The target is a translation initiation inhibitor: MQRFKFLRTAISVSVLGAAAVVANAAGAQSPNGVKAVNPPGAIKTTGTWGVASRGGDFVFVAGMRGIDPKTNTLVGGDEARIRQAFLNMKLIAESEGAGLQDCTRIVVYVTDMFRFRPLVNKVQEELWGKEPYPPRTIVEVHRLNQDDIMEVEGTFYAPVRK

The starting nanobody, numbered sequentially along its chain, is: EVQLVESGGGLVQPGGSLTLSCAASGFAVGDVISAWYRQAPGKKRELVAGITIDGGTRYMDSVKGRFTISRDNAKNSVYLQMNSLRAEDTAVYYCATFNDGGKRVPGVPNELWGQGTLVTVSS

Every structure and binding outcome described here comes from computation rather than experiment.

We begin with G50→N and R58→H, both in the binder's CDR2. G50 grazes the target's helical F114, and R58 forms a salt bridge with E140 on a target strand. Of the two, the starting design and this variant, the better predicted binder is by far the starting design, which serves as the current lead. The variant cannot be placed reliably on the target. Crowding at position 50 or loss of the salt bridge could be responsible.

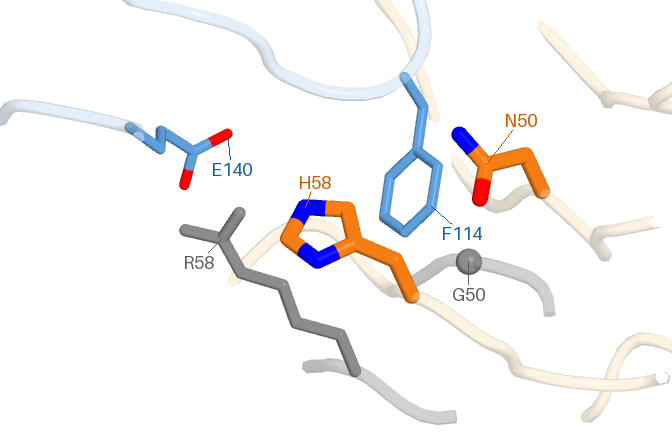
R58→H and G50→N near target F114 and E140, with old side chains gray, new ones orange and target residues blue. Each close-up shows one of several predicted models, with close polar atoms joined by dashes; some don't hold up in repeat predictions, and the text doesn't count them.

D100→R reverses a charge in CDR3. The aspartate makes a salt bridge and a backbone hydrogen bond with target R117, rests against target P118 and hydrogen-bonds to target N121. Once it is replaced, the nanobody becomes a much weaker predicted binder, and the lead stands. No dependable binding geometry emerges, but an arginine facing the target's R117 would probably turn attraction into repulsion.

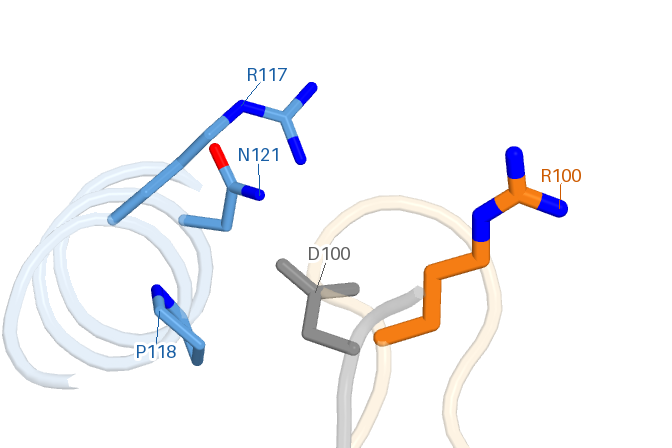
D100→R beside target R117, P118 and N121.

The next variant pairs A35→L in CDR1 with F98→L in CDR3. A35 just reaches target F114, while F98 lies against target F114 and R115. Versus the current lead, the variant is predicted to bind far worse and is dropped. Its position on the target is uncertain. Leucine may be a poor substitute for a flat aromatic ring at 98, too bulky at 35, or both.

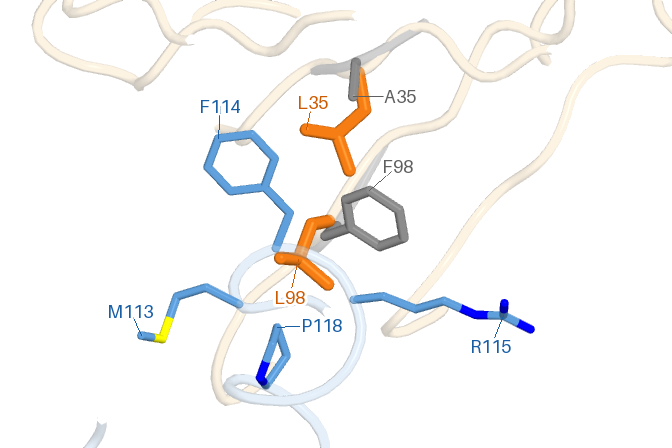
F98→L and A35→L, overlaid on the earlier design's pose, near target M113, F114, R115 and P118.

R58→Q and D100→S put neutral polar groups where CDR2 pairs with target E140 and CDR3 with target R117. Between this variant and the current lead, the better predicted binder is the lead. The variant has no trustworthy pose. Glutamine and serine can form hydrogen bonds but not salt bridges, so lost charge pairing at either site is a plausible cause.

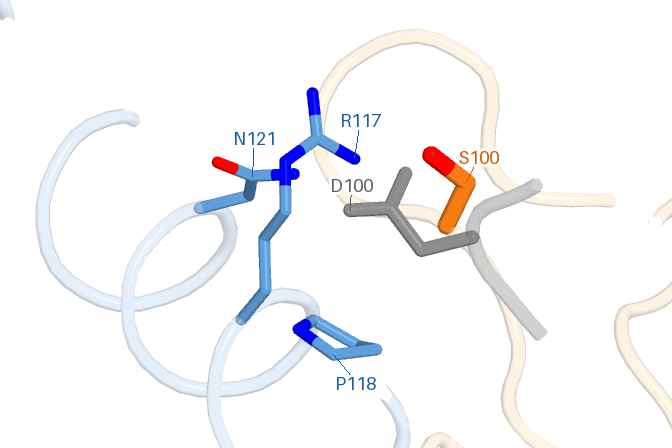
D100→S with target R117, P118 and N121.

Now consider D100→E and R104→I in CDR3. D100 engages target R117, P118 and N121, and R104 forms a salt bridge with the target's helical E125. With these mutations, predicted binding weakens, so neither is kept. The new contacts cannot be read with confidence. Glutamate preserves the charge but may reach too far, while isoleucine cannot pair with an acid; either could account for the result.

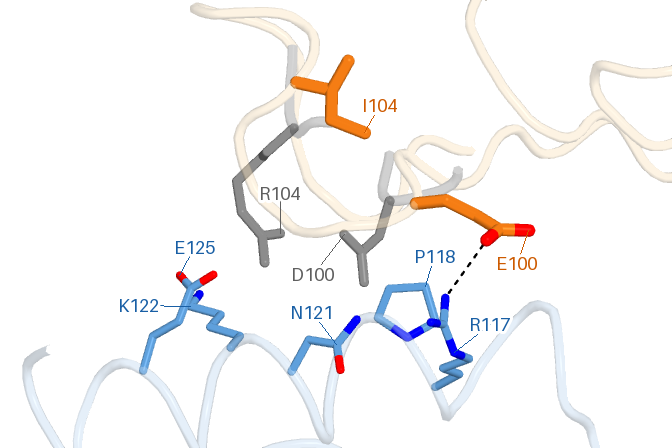
D100→E and R104→I alongside target R117, P118, N121, K122 and E125.

E111→W replaces a CDR3 glutamate that forms a salt bridge with target R115. Against the current lead, this variant is expected to bind far worse, and it is set aside. It settles into no convincing pose. One possibility is that the large, rigid indole cannot fit beside the target helix.

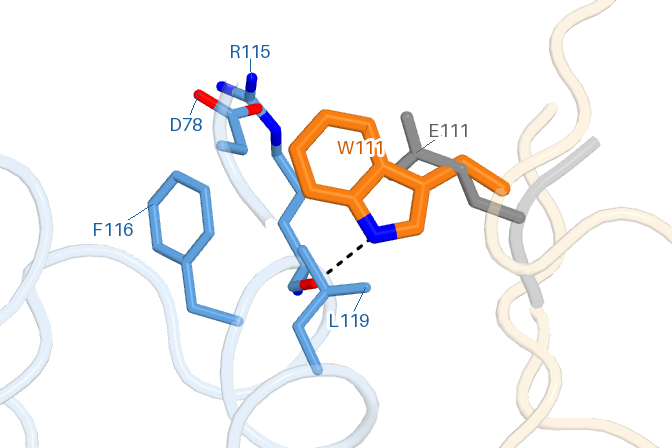
E111→W among target D78, R115, F116 and L119.

G50→I and R58→T in CDR2 arrive with F98→E and R104→K in CDR3. In the lead, G50 skims target F114, F98 covers target F114 and R115, and the arginines pair with target E140 and E125, respectively. Of the two designs, the current lead is by far the better predicted binder and stays. The variant's placement is unresolved. Burying a carboxylate against target F114 is likely costly, though the other mutations may contribute.

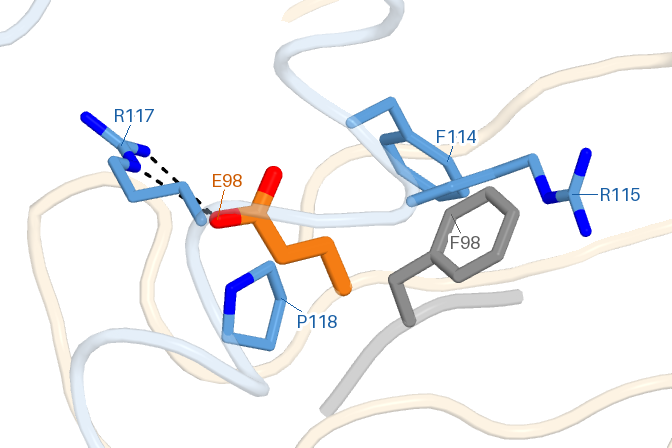
F98→E facing target F114, R115, R117 and P118.

R58→T and D100→I place β-branched residues at the binder positions that pair with target E140 and R117. Once they are introduced, the nanobody is predicted to bind much more weakly, and the lead is unchanged. There is no reliable complex to inspect. Neither residue can form a salt bridge, and the isoleucine side chain cannot hydrogen-bond to target N121, which may explain the decline.

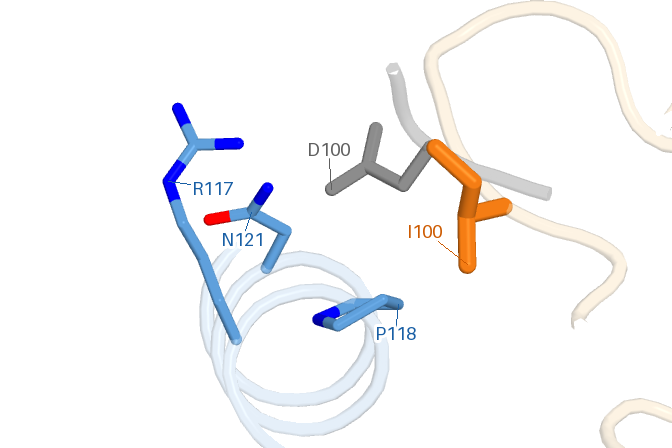
D100→I next to target R117, P118 and N121.

E111→S exchanges the CDR3 partner of target R115 for a small, neutral residue. Versus the current lead, the variant is predicted to bind better, so it becomes the new lead. S111 only brushes target R115 and L119, and these contacts do not explain the gain. Perhaps the glutamate costs more in crowding or desolvation than its salt bridge repays. A preference for small size would also fit the tryptophan result.

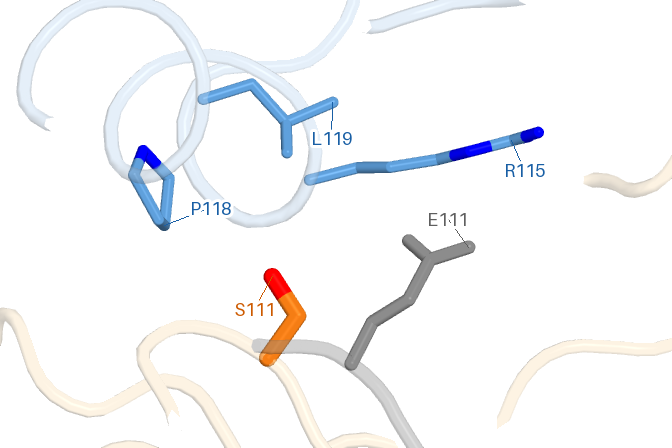
E111→S near target R115, P118 and L119.

With S111 in place, R58→W changes the CDR2 arginine that pairs with target E140. Of the lead and this variant, the better predicted binder is the lead, so R58 stays. W58 leans on target F114 and the bridge to E140 disappears, while binder framework residue K44 gains a salt bridge with target D147. These additions apparently do not make up for the arginine's charge pairing.

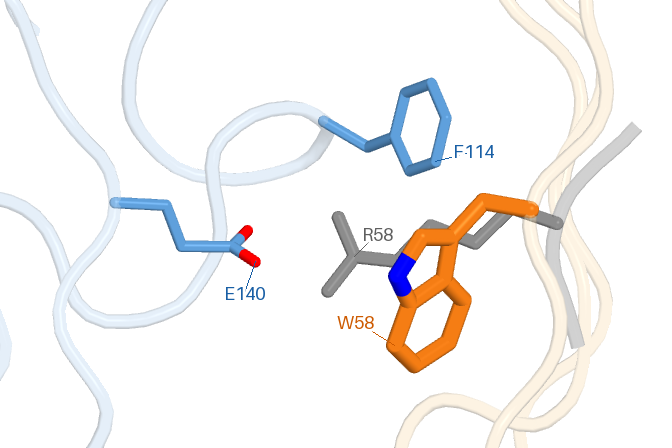
R58→W with target F114 and E140.

F98→V shrinks the CDR3 residue that now lies across target F114, R115 and P118. With valine there, the nanobody becomes a far weaker predicted binder, and the mutation is discarded. No clear pose remains. This single mutation isolates the importance of position 98, where a short, branched side chain probably cannot span the surface that the ring covers.

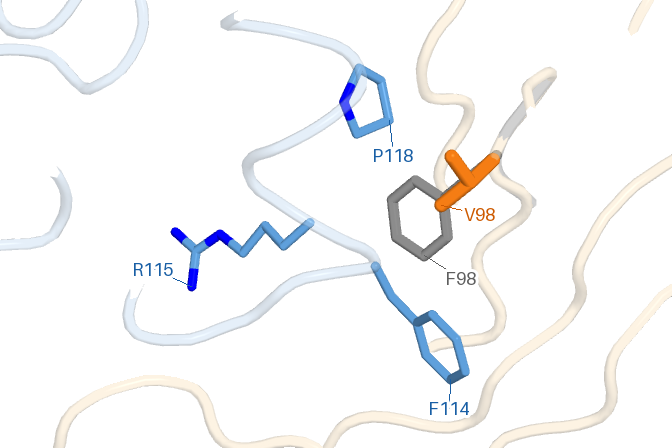
F98→V, superimposed on the earlier design's pose, with target F114, R115 and P118.

D100→F puts an aromatic ring where the CDR3 aspartate pairs with target R117, rests on P118 and hydrogen-bonds to N121. Versus the current lead, the variant is predicted to bind worse, so D100 remains. F100 lies against target M113, F114, R117 and P118, but the salt bridge and hydrogen bond are gone, and binder T52 no longer rests on target F114. Extra nonpolar contact seems a poor trade for those polar interactions.

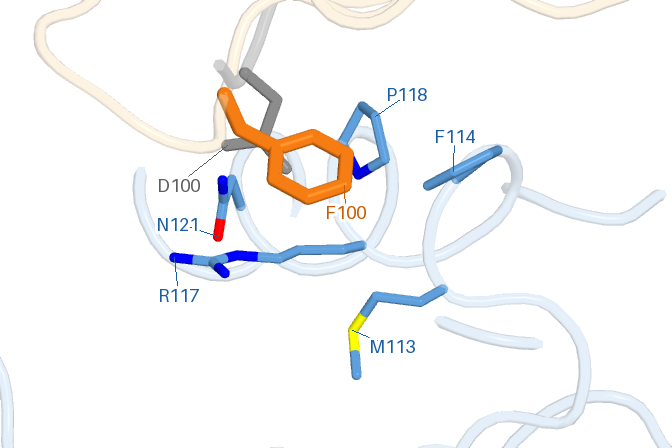
D100→F among target M113, F114, R117, P118 and N121.

A35→W, R58→K, F98→D and N110→D involve all three binder loops. A35 and F98 meet target F114, the former only lightly; R58 pairs with target E140; and N110 grazes target P118 and K122. Of the two designs, the current lead is computed to be much the better binder and is retained. The variant's orientation is in doubt. Losing the F98 ring could be enough, so we learn little about the other mutations.

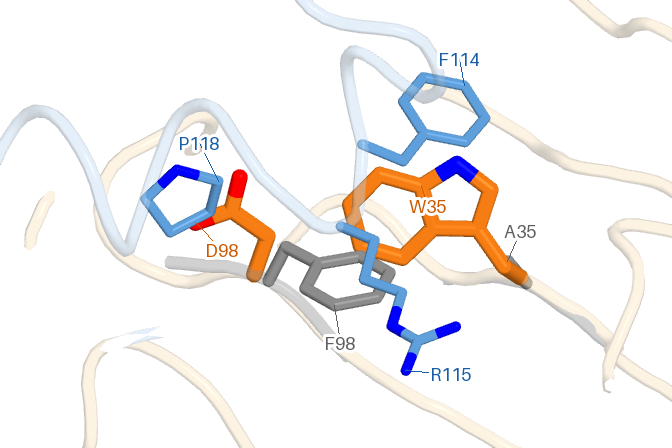
F98→D and A35→W, placed on the earlier design's pose, beside target F114, R115 and P118.

Another variant combines G50→F, F98→A, N110→R and S111→D. F98 sits firmly against the target helix, whereas G50 has only glancing contact with target F114, N110 with target P118 and K122, and S111 with target R115 and L119. Once these mutations are in, predicted binding becomes far weaker, and the lead is kept. Without a credible pose, we can only suspect that alanine leaves a gap at 98, perhaps compounded by the added bulk and charges.

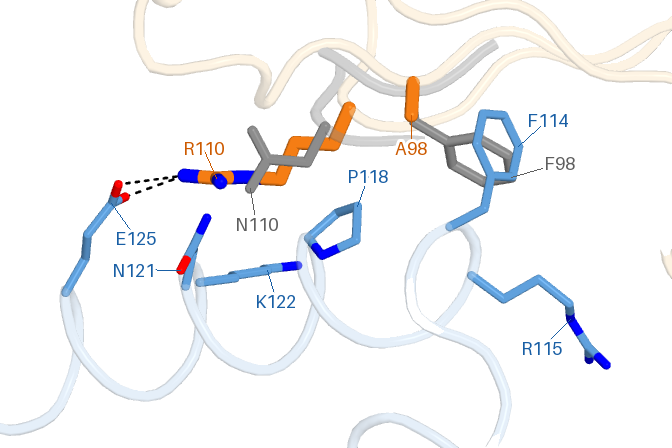
N110→R and F98→A along target F114, R115, P118, N121, K122 and E125.

V105→R and N110→T both fall in CDR3. V105 makes no lasting contact with the target, and N110 lightly touches target P118 and K122. Versus the current lead, this variant is predicted to bind better, and both mutations are carried forward. T110 nestles against target P118, L119 and K122, and binder R104 now also lies along K122, while R105 finds no regular partner. Threonine's methyl group may suit this largely nonpolar patch of helix, though an indirect effect of R105 cannot be excluded.

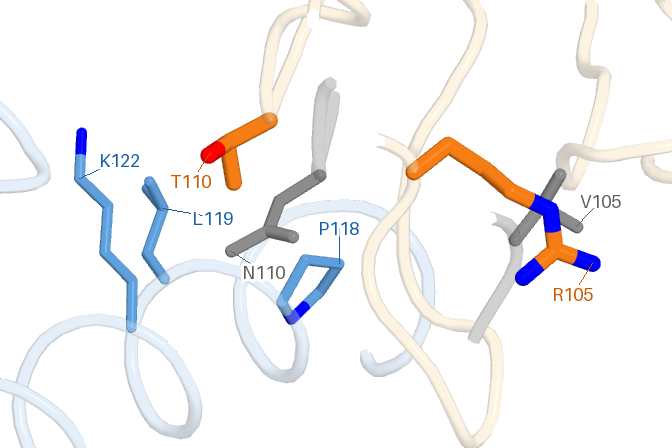
N110→T and V105→R with target P118, L119 and K122.

Next come A28→T in CDR1, D54→A in CDR2, and N99→Q and T110→Y in CDR3. A28 and D54 have no consistent target partner, N99 skims target P118, and T110 sits against target P118, L119 and K122. Of the two designs, the better predicted binder is the current lead, which stays. Positions 28, 54 and 99 show no change in contacts. Y110 keeps target K122 and hydrogen-bonds to target E125, but leaves P118 and L119. Binder G101 gains a backbone hydrogen bond to target N121, while D100 loses its own bond to N121 and its packing against target R117 and P118. The bulky tyrosine may shift the loop, although its effect is not isolated.

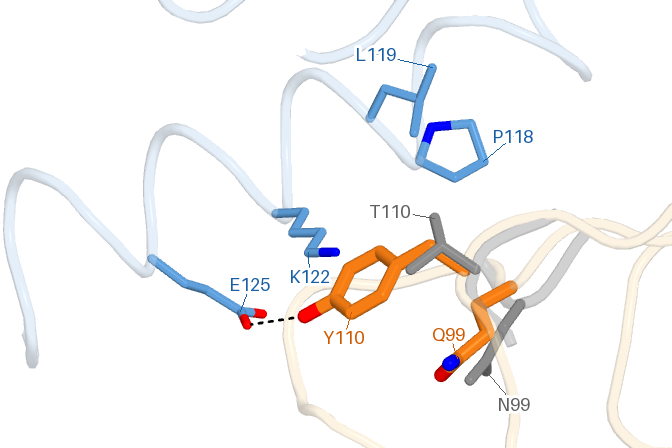
T110→Y and N99→Q near target P118, L119, K122 and E125.

K103→P and G107→P put prolines at CDR3 positions that do not regularly touch the target. With them, the nanobody is predicted to bind about as tightly as before, so the lead is unchanged. Neither proline engages the target. Binder D100 gains a backbone hydrogen bond to target N121 and binder R105 a salt bridge with target E125, while binder R104 comes away from target K122. The loop seems to rearrange with little net effect.

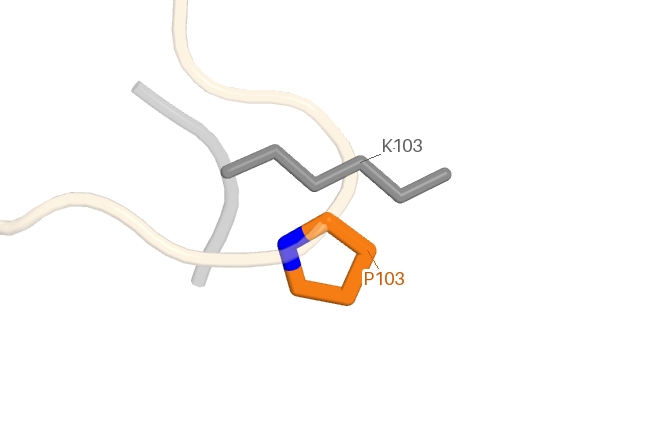
K103→P, with no target residue near enough to be drawn.

N99→Q, G102→Y, K103→P and V108→I all lie in CDR3. N99 brushes target P118, and the others have no persistent target contact. Versus the current lead, the variant is predicted to bind better and takes its place. Y102 hydrogen-bonds to E131 and rests against Y133, both target loop residues. Q99 still only grazes target P118, and P103 and I108 remain without steady partners. Tyrosine offers both a ring and a hydroxyl, so widening the interface at 102 is the likeliest explanation, but the other mutations could help by shaping the loop.

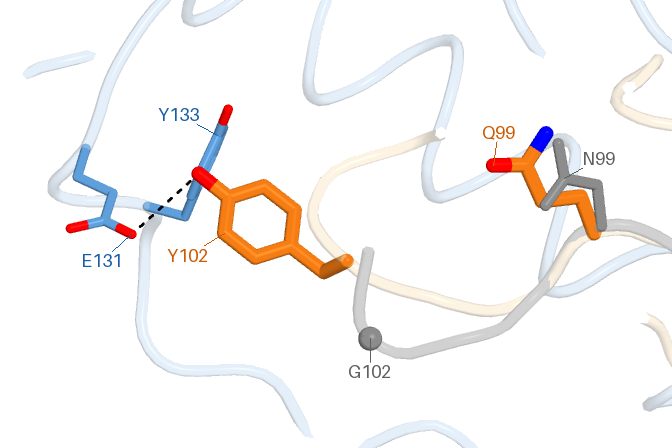
G102→Y and N99→Q with target E131 and Y133.

This variant is the best overall, with a confidently modelled interface and far better predicted binding than the start. It carries N99→Q, G102→Y, K103→P, V105→R, V108→I, N110→T and E111→S, and its sequence is: EVQLVESGGGLVQPGGSLTLSCAASGFAVGDVISAWYRQAPGKKRELVAGITIDGGTRYMDSVKGRFTISRDNAKNSVYLQMNSLRAEDTAVYYCATFQDGYPRRPGIPTSLWGQGTLVTVSS

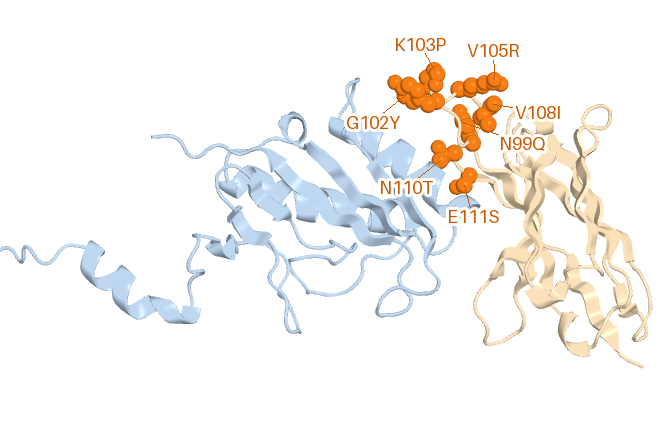
The whole final complex, with the target pale blue, the binder pale orange and the side chains that differ from the start as orange spheres.

For this target, the predictions favor a binder that covers F114 and follows the helix beyond it with matching charges. Binder I33, L47, T52 and F98 surround target F114, while framework Y37 and W113 lie against target R115, with Y37 also hydrogen-bonding to target D112. Of these, only F98 is varied, and every variant lacking its ring fares far worse. Around this core, the models prefer aspartate at 100 for target R117 and N121, and arginine at 58 for target E140. Arginine at 104 pairs with target E125, though it is never changed alone.

At the edges, the predictions favor a small, neutral serine at 111 and, less certainly because they arrive with other mutations, a compact threonine at 110 and a tyrosine at 102. They argue against a positive or hydrophobic residue at 100 and against tryptophan at 58 or 111. Larger residues at 35, 50 and 110 also deserve caution, although they appear only alongside other changes.